Mutating an antibody Fv against a YdhG-like protein

The target was a bacterial YdhG-like domain-containing protein. Its site combined a helical surface, carrying acidic and hydrophobic side chains, with an adjoining loop and short strand.

Target sequence: MQTIEDYIYGFEGDQQEVLLYFHDVLTSFPAVTPKIRYKIPFYYQNTWVCYLNPVKPDKIAICFLRGYEMSNEQGLLESKGRKQVLSAEFASVDEIPKKLMNEIINEALFLDETVPYKPKRNNEY

Starting Fv: VH: QVQLVESGGGVVKPGGSLRVSCVVSGFTRSFPQMHWVRQAPGKGLEWVSSILRFPDITNYAESVKGRFTISRDNAKNSLYLQMNSLRAEDTAVYYCAREYTGSTNPHALGPWGQGTLVTVSS VL: QAVVTQPPSVSGAPGQRVIISCTGSGSNYLGKIDVHWYQQLPGTAPKLLIYGNNKRPSGVPDRFSGSKSGTSASLAITGLQAEDEADYYCQSADFNGNLVFGGGTKLTVL

Here is the predicted structure of the unmutated complex.
């Protein structure tokens, strides 16, 4: 079983640093619990809030599972053709607009805490 | 075995400044969030400040916000607390503490240093 | 502001069991955020005793145990020994990760 630490230290250079940055920020919230799911890091509070995903050739995406329910006032999140997930991707920690990303992470956690998640039923499009 | 050693405590007048330091040795692979916790003589523990690995993310207790600055130098395995506009109520033993790495909920503290005494006297 | 409250003192005879409580202010605070416990022997730095409500770090005897229910957490010490005479602190955090310590409980072994 791969730990979060083993996963992150399996990367090198800027990808590892972006993984460390988001992991550290997310786990700085005491109610947030990390777990490897589908071979990548997922972050749980009341439900699953977000995950970190490597993006070829040299980026890491932070992906918000309820992204379409978030304001996206910062303009940083993209759908990339997905129906619920919005994400932002970065090649280095220096590229991360840290204040704006903190606002986005806080919004995702607030959404998870205050608005019940209602998954789509089968045959709903 | 991880060890933390604080230094830089001393006597300072109200309104003065002092910097305390913490050197961390015996590292594991992880280098997690670091904290300062203080204890006034005969009193309980009071959290002061925290800093993530990427040191532009910091938190402060309301009682010290605007007066104290936490920083770290990861290349030197060092943590700092710059204390300005010191007051009598800042008199305390200042401990550095590392986030406990055996937890998936990382807000437990361990190991701790042995502390450095800061005395603010008029 | 988050606050956790402990009794100022407890006592017990050698071999007995004592319980130290930790109660959070704000109705849902401790229900969602873990509580940790520290032992501070006289003249020494605090030592992590219990983390994640009920887990023991390596080297802590199993006569120390923790639990949490709702807004209340407890540290239980069984088989009291003279060396257990110390101050005990509970600690939690607010939702932003700012840490909050209880006022401490002085354990006296009679």
């Amino acid at each position: 079983m791969q730990t979060i630490e083993d996963y992150i230290y399996g990367f090198e250079g800027d990808q590892q640093e972006v993984l460390l940055y988001f992991h550290d920020v997310l786990t700085s919230f005491p109610a947030v619990t990390p777990k490897i799911r589908y071979k990548i890091p997922f972050y749980y509070q009341n439900t699953w809030v977000c995950y970190l995903n490597p993006v070829k050739p040299d980026k890491i995406a932070i992906c918000f599972l309820r992204g379409y329910e978030m304001s996206n006032e910062q303009g940083l999140l993209e759908s990339k053709g997905r129906k619920q997930v919005l994400s932002a991707e970065f090649a280095s920690v220096d590229e991360i607009p840290k204040k704006l990303m903190n606002e986005i992470i806080n919004e995702a956690l607030f959404l998870d805490e205050t608005v019940p998640y209602k998954p789509k039923r089968n045959n709903e499009y | 075995q991880v060890q933390l050693v604080e230094s830089g405590g001393g006597v300072v007048k109200p309104g003065g400044s002092l910097r305390v330091s913490c050197v961390v040795s015996g590292f594991t692979r992880s280098f997690p969030q670091m904290h300062w916790v203080r204890q006034a003589p005969g009193k309980g523990l009071e959290w002061v400040s925290s800093i993530l690995r990427f040191p532009d993310i910091t938190n402060y207790a309301e009682s010290v916000k605007g007066r104290f600055t936490i920083s770290r130098d990861n290349a030197k395995n060092s943590l700092y607390l710059q204390m300005n506009s010191l007051r009598a109520e800042d008199t305390a033993v200042y401990y550095c503490a590392r986030e406990y790495t055996g937890s998936t909920n990382p807000h437990a503290l361990g190991p701790w240093g042995q502390g450095t005494l800061v005395t603010v006297s008029s | 502001q988050a606050v956790v409250t402990q009794p100022p003192s407890v006592s017990g005879a050698p071999g007995q069991r004592v319980i130290i409580s930790c109660t959070g202010s704000g109705s849902n605070y401790l229900g969602k955020i873990d509580v940790h416990w520290y032992q501070q022997l006289p003249g020494t730095a605090p030592k992590l005793l219990i983390y994640g409500n009920n887990k023991r770090p390596s080297g802590v005897p199993d006569r120390f145990s923790g639990s949490k229910s709702g807004t209340s957490a407890s540290l239980a010490i069984t088989g009291l020994q003279a060396e257990d005479e110390a101050d005990y602190y509970c600690q939690s955090a607010d939702f932003n990760g700012n840490l909050v310590f209880g006022g401490g409980t002085k354990l006296t072994v009679l």

All structures and changes in binding were computed predictions, and none was measured at the bench. Binder residues carry H: or L: for the heavy or light chain, and target residues have no prefix. Numbering is sequential along each chain and follows no antibody scheme. The parent sequence means the best design at the time.

Round 1. Predicted consequence of H:Ser30Asn/H:Asn105Glu: weakened binding. H:Asn30 only grazed Tyr9, much as the serine had, and H:Glu105 lost the asparagine's faint contact with Pro30. Added negative charge may have suited this acidic site poorly, but the two mutations were not separated.

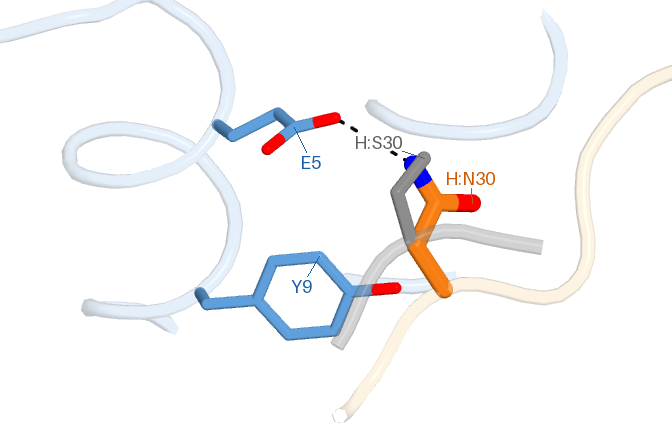
H:Ser30Asn near Glu5 and Tyr9, with the old side chain gray, the new one orange and target residues blue. Each close-up shows one of several predicted models, with close polar atoms joined by dashes; the text follows the consensus of the predictions, so the two can differ.

Round 2. L:Ala93Tyr likely disfavored complex formation. Both side chains rested against Pro30. Packing increased at several other positions, while H:Ile57 left Tyr21. The contacts did not clearly explain the decline, though the space beside the proline may suit a small residue.

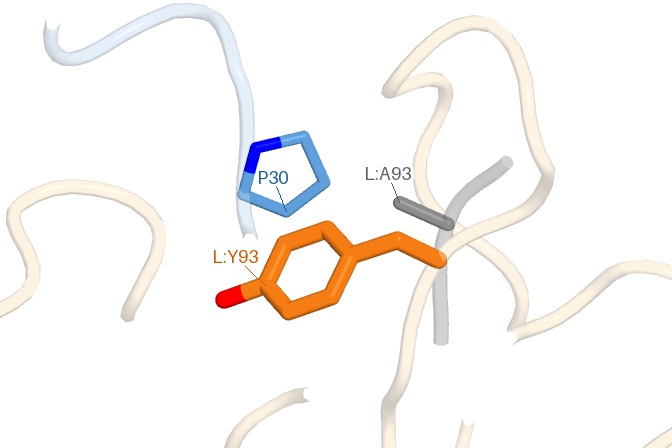
L:Ala93Tyr beside target Pro30.

Round 3. The binder was modified through H:Phe54Val/L:Asp94Gly, and its predicted affinity fell. The phenylalanine ring had lain against Glu17, Leu20, Tyr21 and Val93, whereas valine only brushed Tyr21 and Asp24. Light-chain position 94 stayed peripheral, so lost hydrophobic packing seemed the likelier cause.

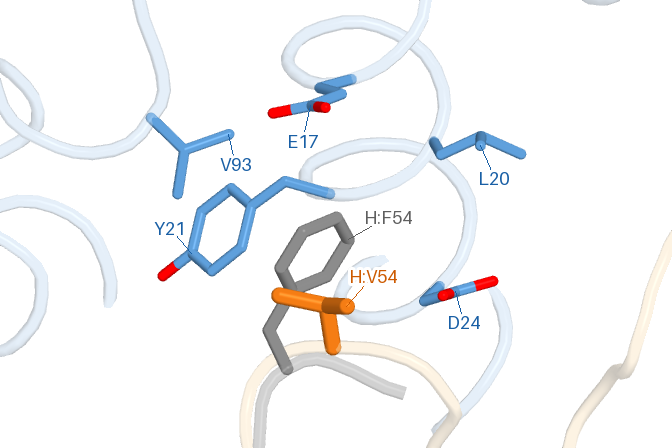
H:Phe54Val among target Glu17, Leu20, Tyr21, Asp24 and Val93.

Round 4. Entry for the H:Ser30Asp/H:Asn105Ser variant. Computed verdict: impaired binder. H:Asp30 turned a marginal contact with Tyr9 into packing and a hydrogen bond, while H:Ser105 lost the faint touch on Pro30. These contacts did not explain the setback.

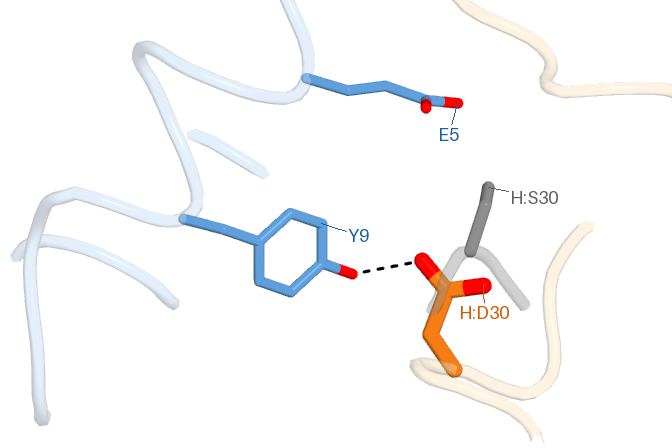
H:Ser30Asp near target Glu5 and Tyr9.

Round 5. Predicted consequence of H:Thr101Glu/H:Thr104Val: strengthened binding. Valine, with a methyl in place of threonine's hydroxyl, settled against Pro34, which the threonine had scarcely reached. H:Arg53 gained a hydrogen bond to Tyr9, and L:Phe95 met Phe29 and Leu109. Neither residue at heavy-chain position 101 held a contact, so the nonpolar match to proline was a plausible but unisolated cause. Both mutations entered the parent sequence.

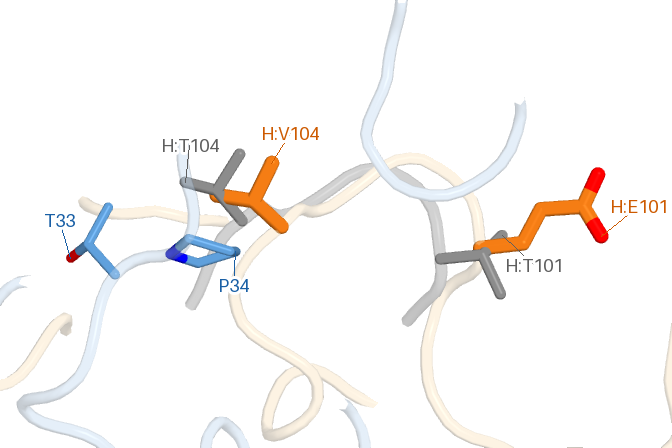
H:Thr101Glu/H:Thr104Val with target Thr33 and Pro34.

Round 6. L:Ile33Val/L:Asn96Ser likely hindered complex formation. Valine still lay against Pro30, and serine, like the asparagine, only skimmed the target loop. However, L:Phe95 left Phe29 and Leu109, and H:Arg53 lost its bond to Tyr9. The shorter side chains may have altered how the Fv was seated.

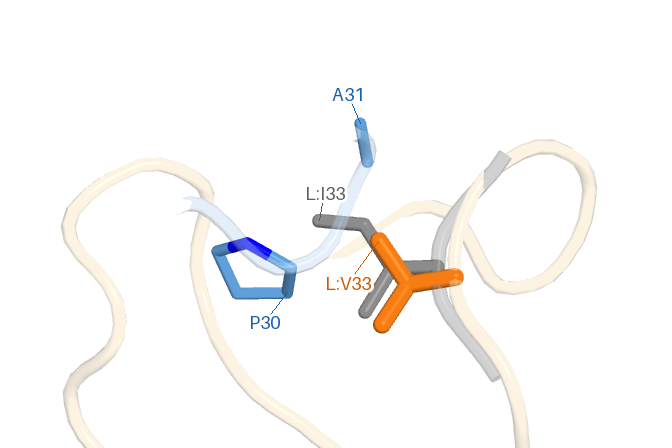
L:Ile33Val beside target Pro30 and Ala31.

Round 7. The change came through H:Gln33Arg, and modelled affinity rose. Glutamine had made no lasting contact, but the longer arginine, rich in donors, hydrogen-bonded to both the side chain and backbone of Thr27. H:Asn105 also engaged Thr27, and H:Arg53 gained a backbone hydrogen bond with Asp24. These gains apparently outweighed losses at Tyr9, Ser28 and H:Pro106. The mutation was carried forward.

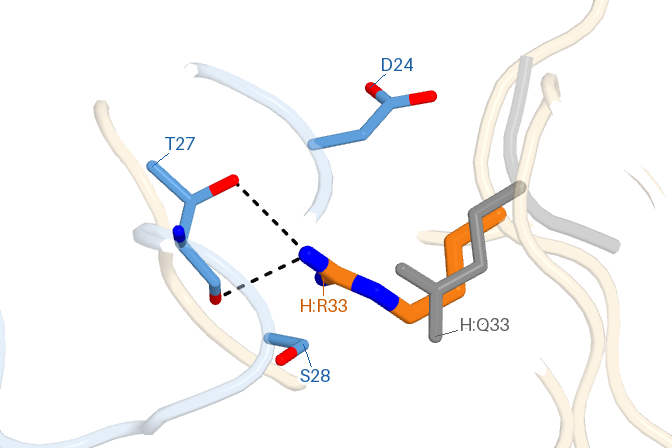
H:Gln33Arg with target Asp24, Thr27 and Ser28.

Round 8. Entry for H:Val104Thr/H:Asn105Thr. Predicted verdict: severely impaired binder. H:Asn105 had hydrogen-bonded to the backbone of Thr27, Phe29 and Val32, and threonine, lacking the amide, kept none of these bonds. The reversion to H:Thr104 also loosened packing against Pro34. Both losses probably contributed.

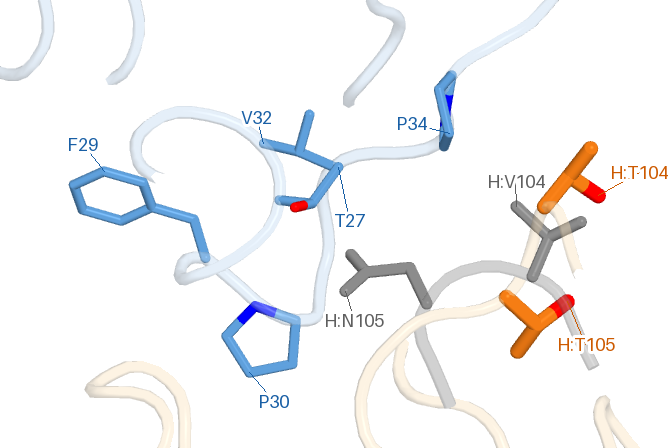
H:Val104Thr/H:Asn105Thr with target Thr27, Phe29, Pro30, Val32 and Pro34.

Round 9. Computed consequence of H:Asn105Ser: weakened binding. Serine made no stable contact, and neighboring H:Val104 came away from Pro34. This single mutation suggested that polarity alone was insufficient, and that bridging the target backbone took the reach and geometry of asparagine's amide.

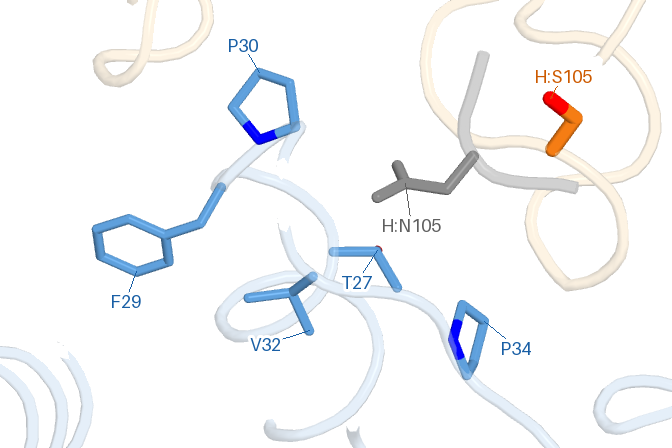
H:Asn105Ser with target Thr27, Phe29, Pro30, Val32 and Pro34.

Round 10. H:Arg33Ala/H:Asn105Ile likely disfavored complex formation, and strongly. The complex could not be modelled reliably, so no new contacts could be read. Neither new side chain can form hydrogen bonds, which presumably undid the network around Thr27.

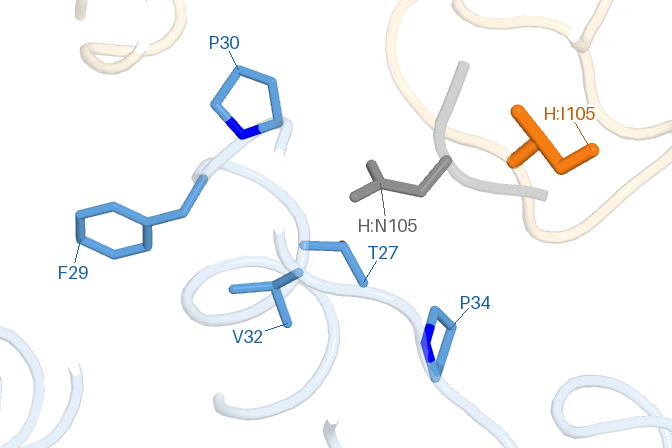
H:Asn105Ile with target Thr27, Phe29, Pro30, Val32 and Pro34.

Round 11. The binder was altered through H:Ile57Leu/L:Lys32Gln, and its expected affinity fell. Leucine kept the contact with Tyr21 and added Val25, but neutral glutamine could not replace lysine's salt bridge to Glu113. That loss may have outweighed the extra packing, although H:Asn105 also lost its bond to Thr27.

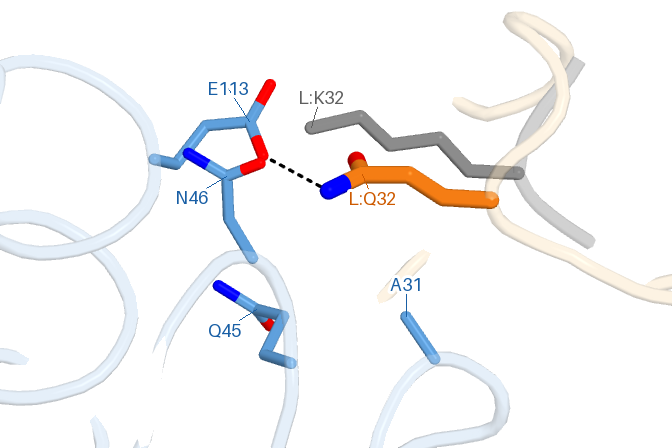
L:Lys32Gln with target Ala31, Gln45, Asn46 and Glu113.

Round 12. Entry for the H:Phe31Ile variant. Modelled verdict: roughly equivalent binder. Neither side chain held a contact with the target, which probably explained the tolerance. Nearby, H:Arg33 traded its bond to the Thr27 backbone for one to the Asp24 backbone. The parent sequence was retained.

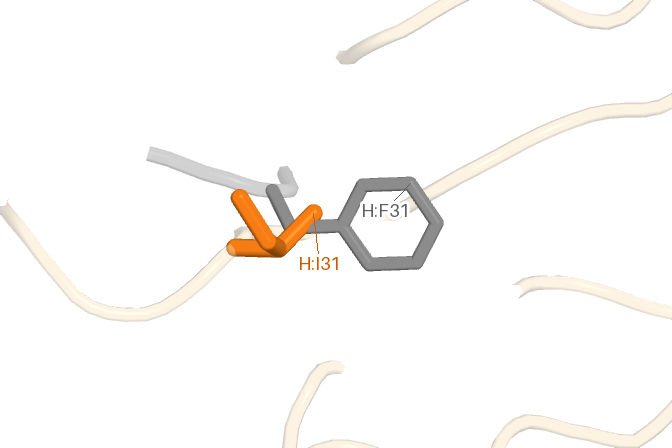
H:Phe31Ile, with no target residue near enough to draw.

Round 13. Predicted consequence of H:Phe54Val/L:Asp94Leu: greatly weakened binding. Valine reached Leu20 and Tyr21 this time but missed Glu17 and Val93, while L:Leu94, like the aspartate, only grazed Pro30. The salt bridge from H:Asp56 to Lys98 disappeared, as did the hold of H:Asn105 on Thr27. Valine again seemed too small, though it was never tested alone.

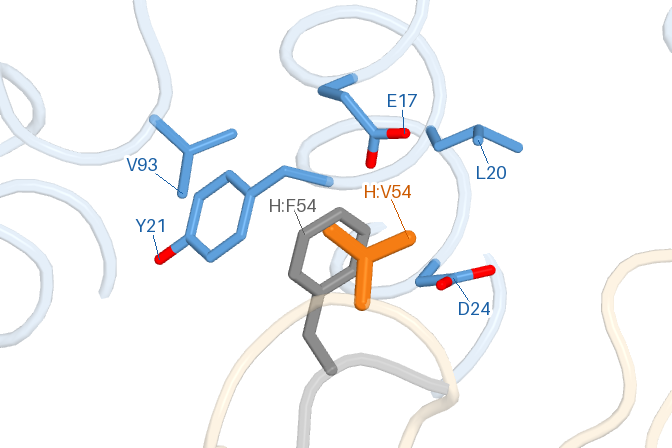
H:Phe54Val among target Glu17, Leu20, Tyr21, Asp24 and Val93.

Round 14. H:Arg53Trp/H:Phe54Trp likely made complex formation much less favorable. H:Trp53 lost arginine's backbone hydrogen bond with Asp24 and removed a positive charge beside that acid. H:Trp54 kept most of phenylalanine's partners but missed Leu20. H:Arg33 and H:Asn105 also lost bonds to the target backbone, suggesting that the adjacent bulky rings disturbed the wider fit.

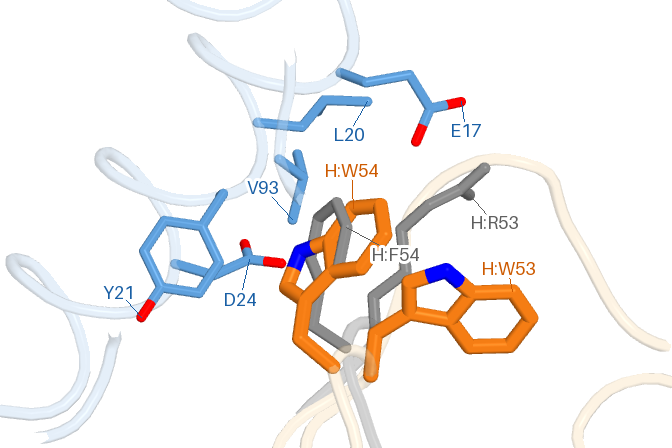
H:Arg53Trp/H:Phe54Trp with target Glu17, Leu20, Tyr21, Asp24 and Val93.

Round 15. The modification was H:Arg33Lys/L:Phe95Gly, and predicted affinity fell sharply. Lysine kept the charge but lost the bonds to Thr27, merely brushing Ser28. Glycine removed the ring that had rested on Ala31. Both arginine's branched donor group and the aromatic packing may have mattered.

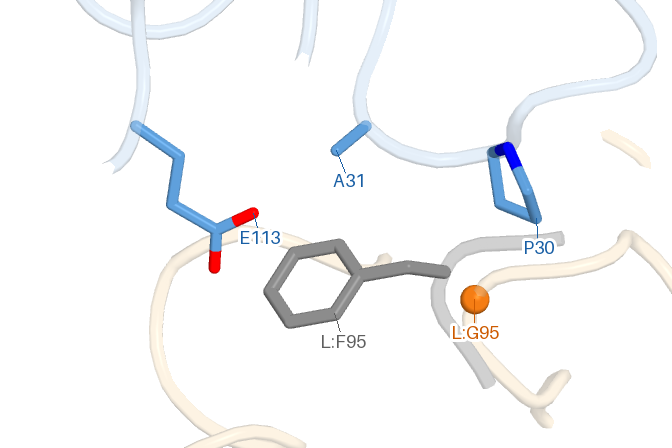
L:Phe95Gly near target Pro30, Ala31 and Glu113.

Round 16. Entry for H:Ile57Asn/H:Ser103Gly. Computed verdict: improved binder. Asparagine exchanged isoleucine's packing against Tyr21 for glancing contacts with Tyr21 and Val25, and heavy-chain position 103 had no stable contact before or after. The contacts did not account for the gain, though glycine may have eased the conformation of CDR-H3. Both mutations were kept.

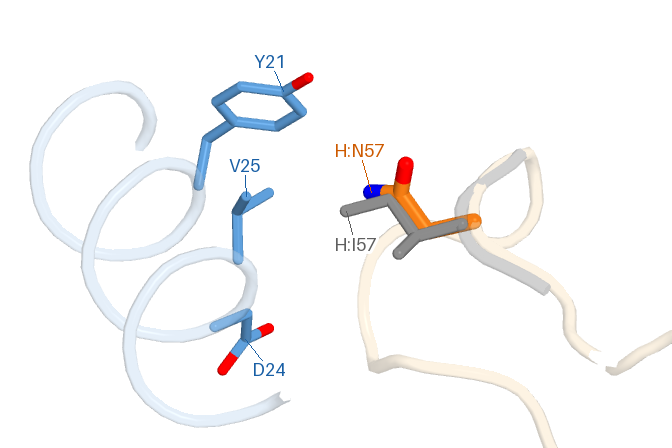
H:Ile57Asn near target Tyr21, Asp24 and Val25.

The best design came from round 16 and carried H:Gln33Arg/H:Ile57Asn/H:Thr101Glu/H:Ser103Gly/H:Thr104Val. Its interface was modelled with confidence, and it was predicted to bind far better than the starting Fv.

Final Fv: VH: QVQLVESGGGVVKPGGSLRVSCVVSGFTRSFPRMHWVRQAPGKGLEWVSSILRFPDNTNYAESVKGRFTISRDNAKNSLYLQMNSLRAEDTAVYYCAREYEGGVNPHALGPWGQGTLVTVSS VL: QAVVTQPPSVSGAPGQRVIISCTGSGSNYLGKIDVHWYQQLPGTAPKLLIYGNNKRPSGVPDRFSGSKSGTSASLAITGLQAEDEADYYCQSADFNGNLVFGGGTKLTVL

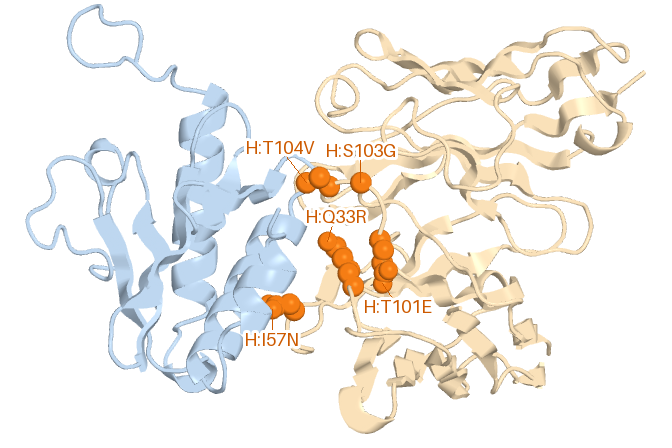
The final complex, with the target pale blue, the binder pale orange and side chains that differ from the start as orange spheres.

On the helical surface, the predictions favored a medium-sized aromatic, H:Phe54, against Glu17, Leu20, Tyr21 and Val93, supported by H:Leu52 near Asp24 and H:Arg29 on Tyr9. Complementary charges paired H:Arg53 with Asp24, H:Asp56 with Lys98 and L:Lys32 with Glu113.

Around the loop, they favored the H:Asn105 amide on the backbone of Thr27, Phe29 and Val32, with H:His107 also bonding to Thr27. H:Arg33 helped when introduced, although its own bonds were not among the final model's main contacts. Nonpolar side chains completed the fit: H:Val104 on Pro34, L:Ile33 and the small L:Ala93 on Pro30, and L:Phe95 on Phe29 and Leu109.

The predictions argued most directly against shortening H:Asn105 to serine or enlarging L:Ala93 to tyrosine. Paired mutations also cautioned against resizing H:Phe54, replacing H:Arg33, removing the L:Phe95 ring or neutralizing the salt-bridge partners.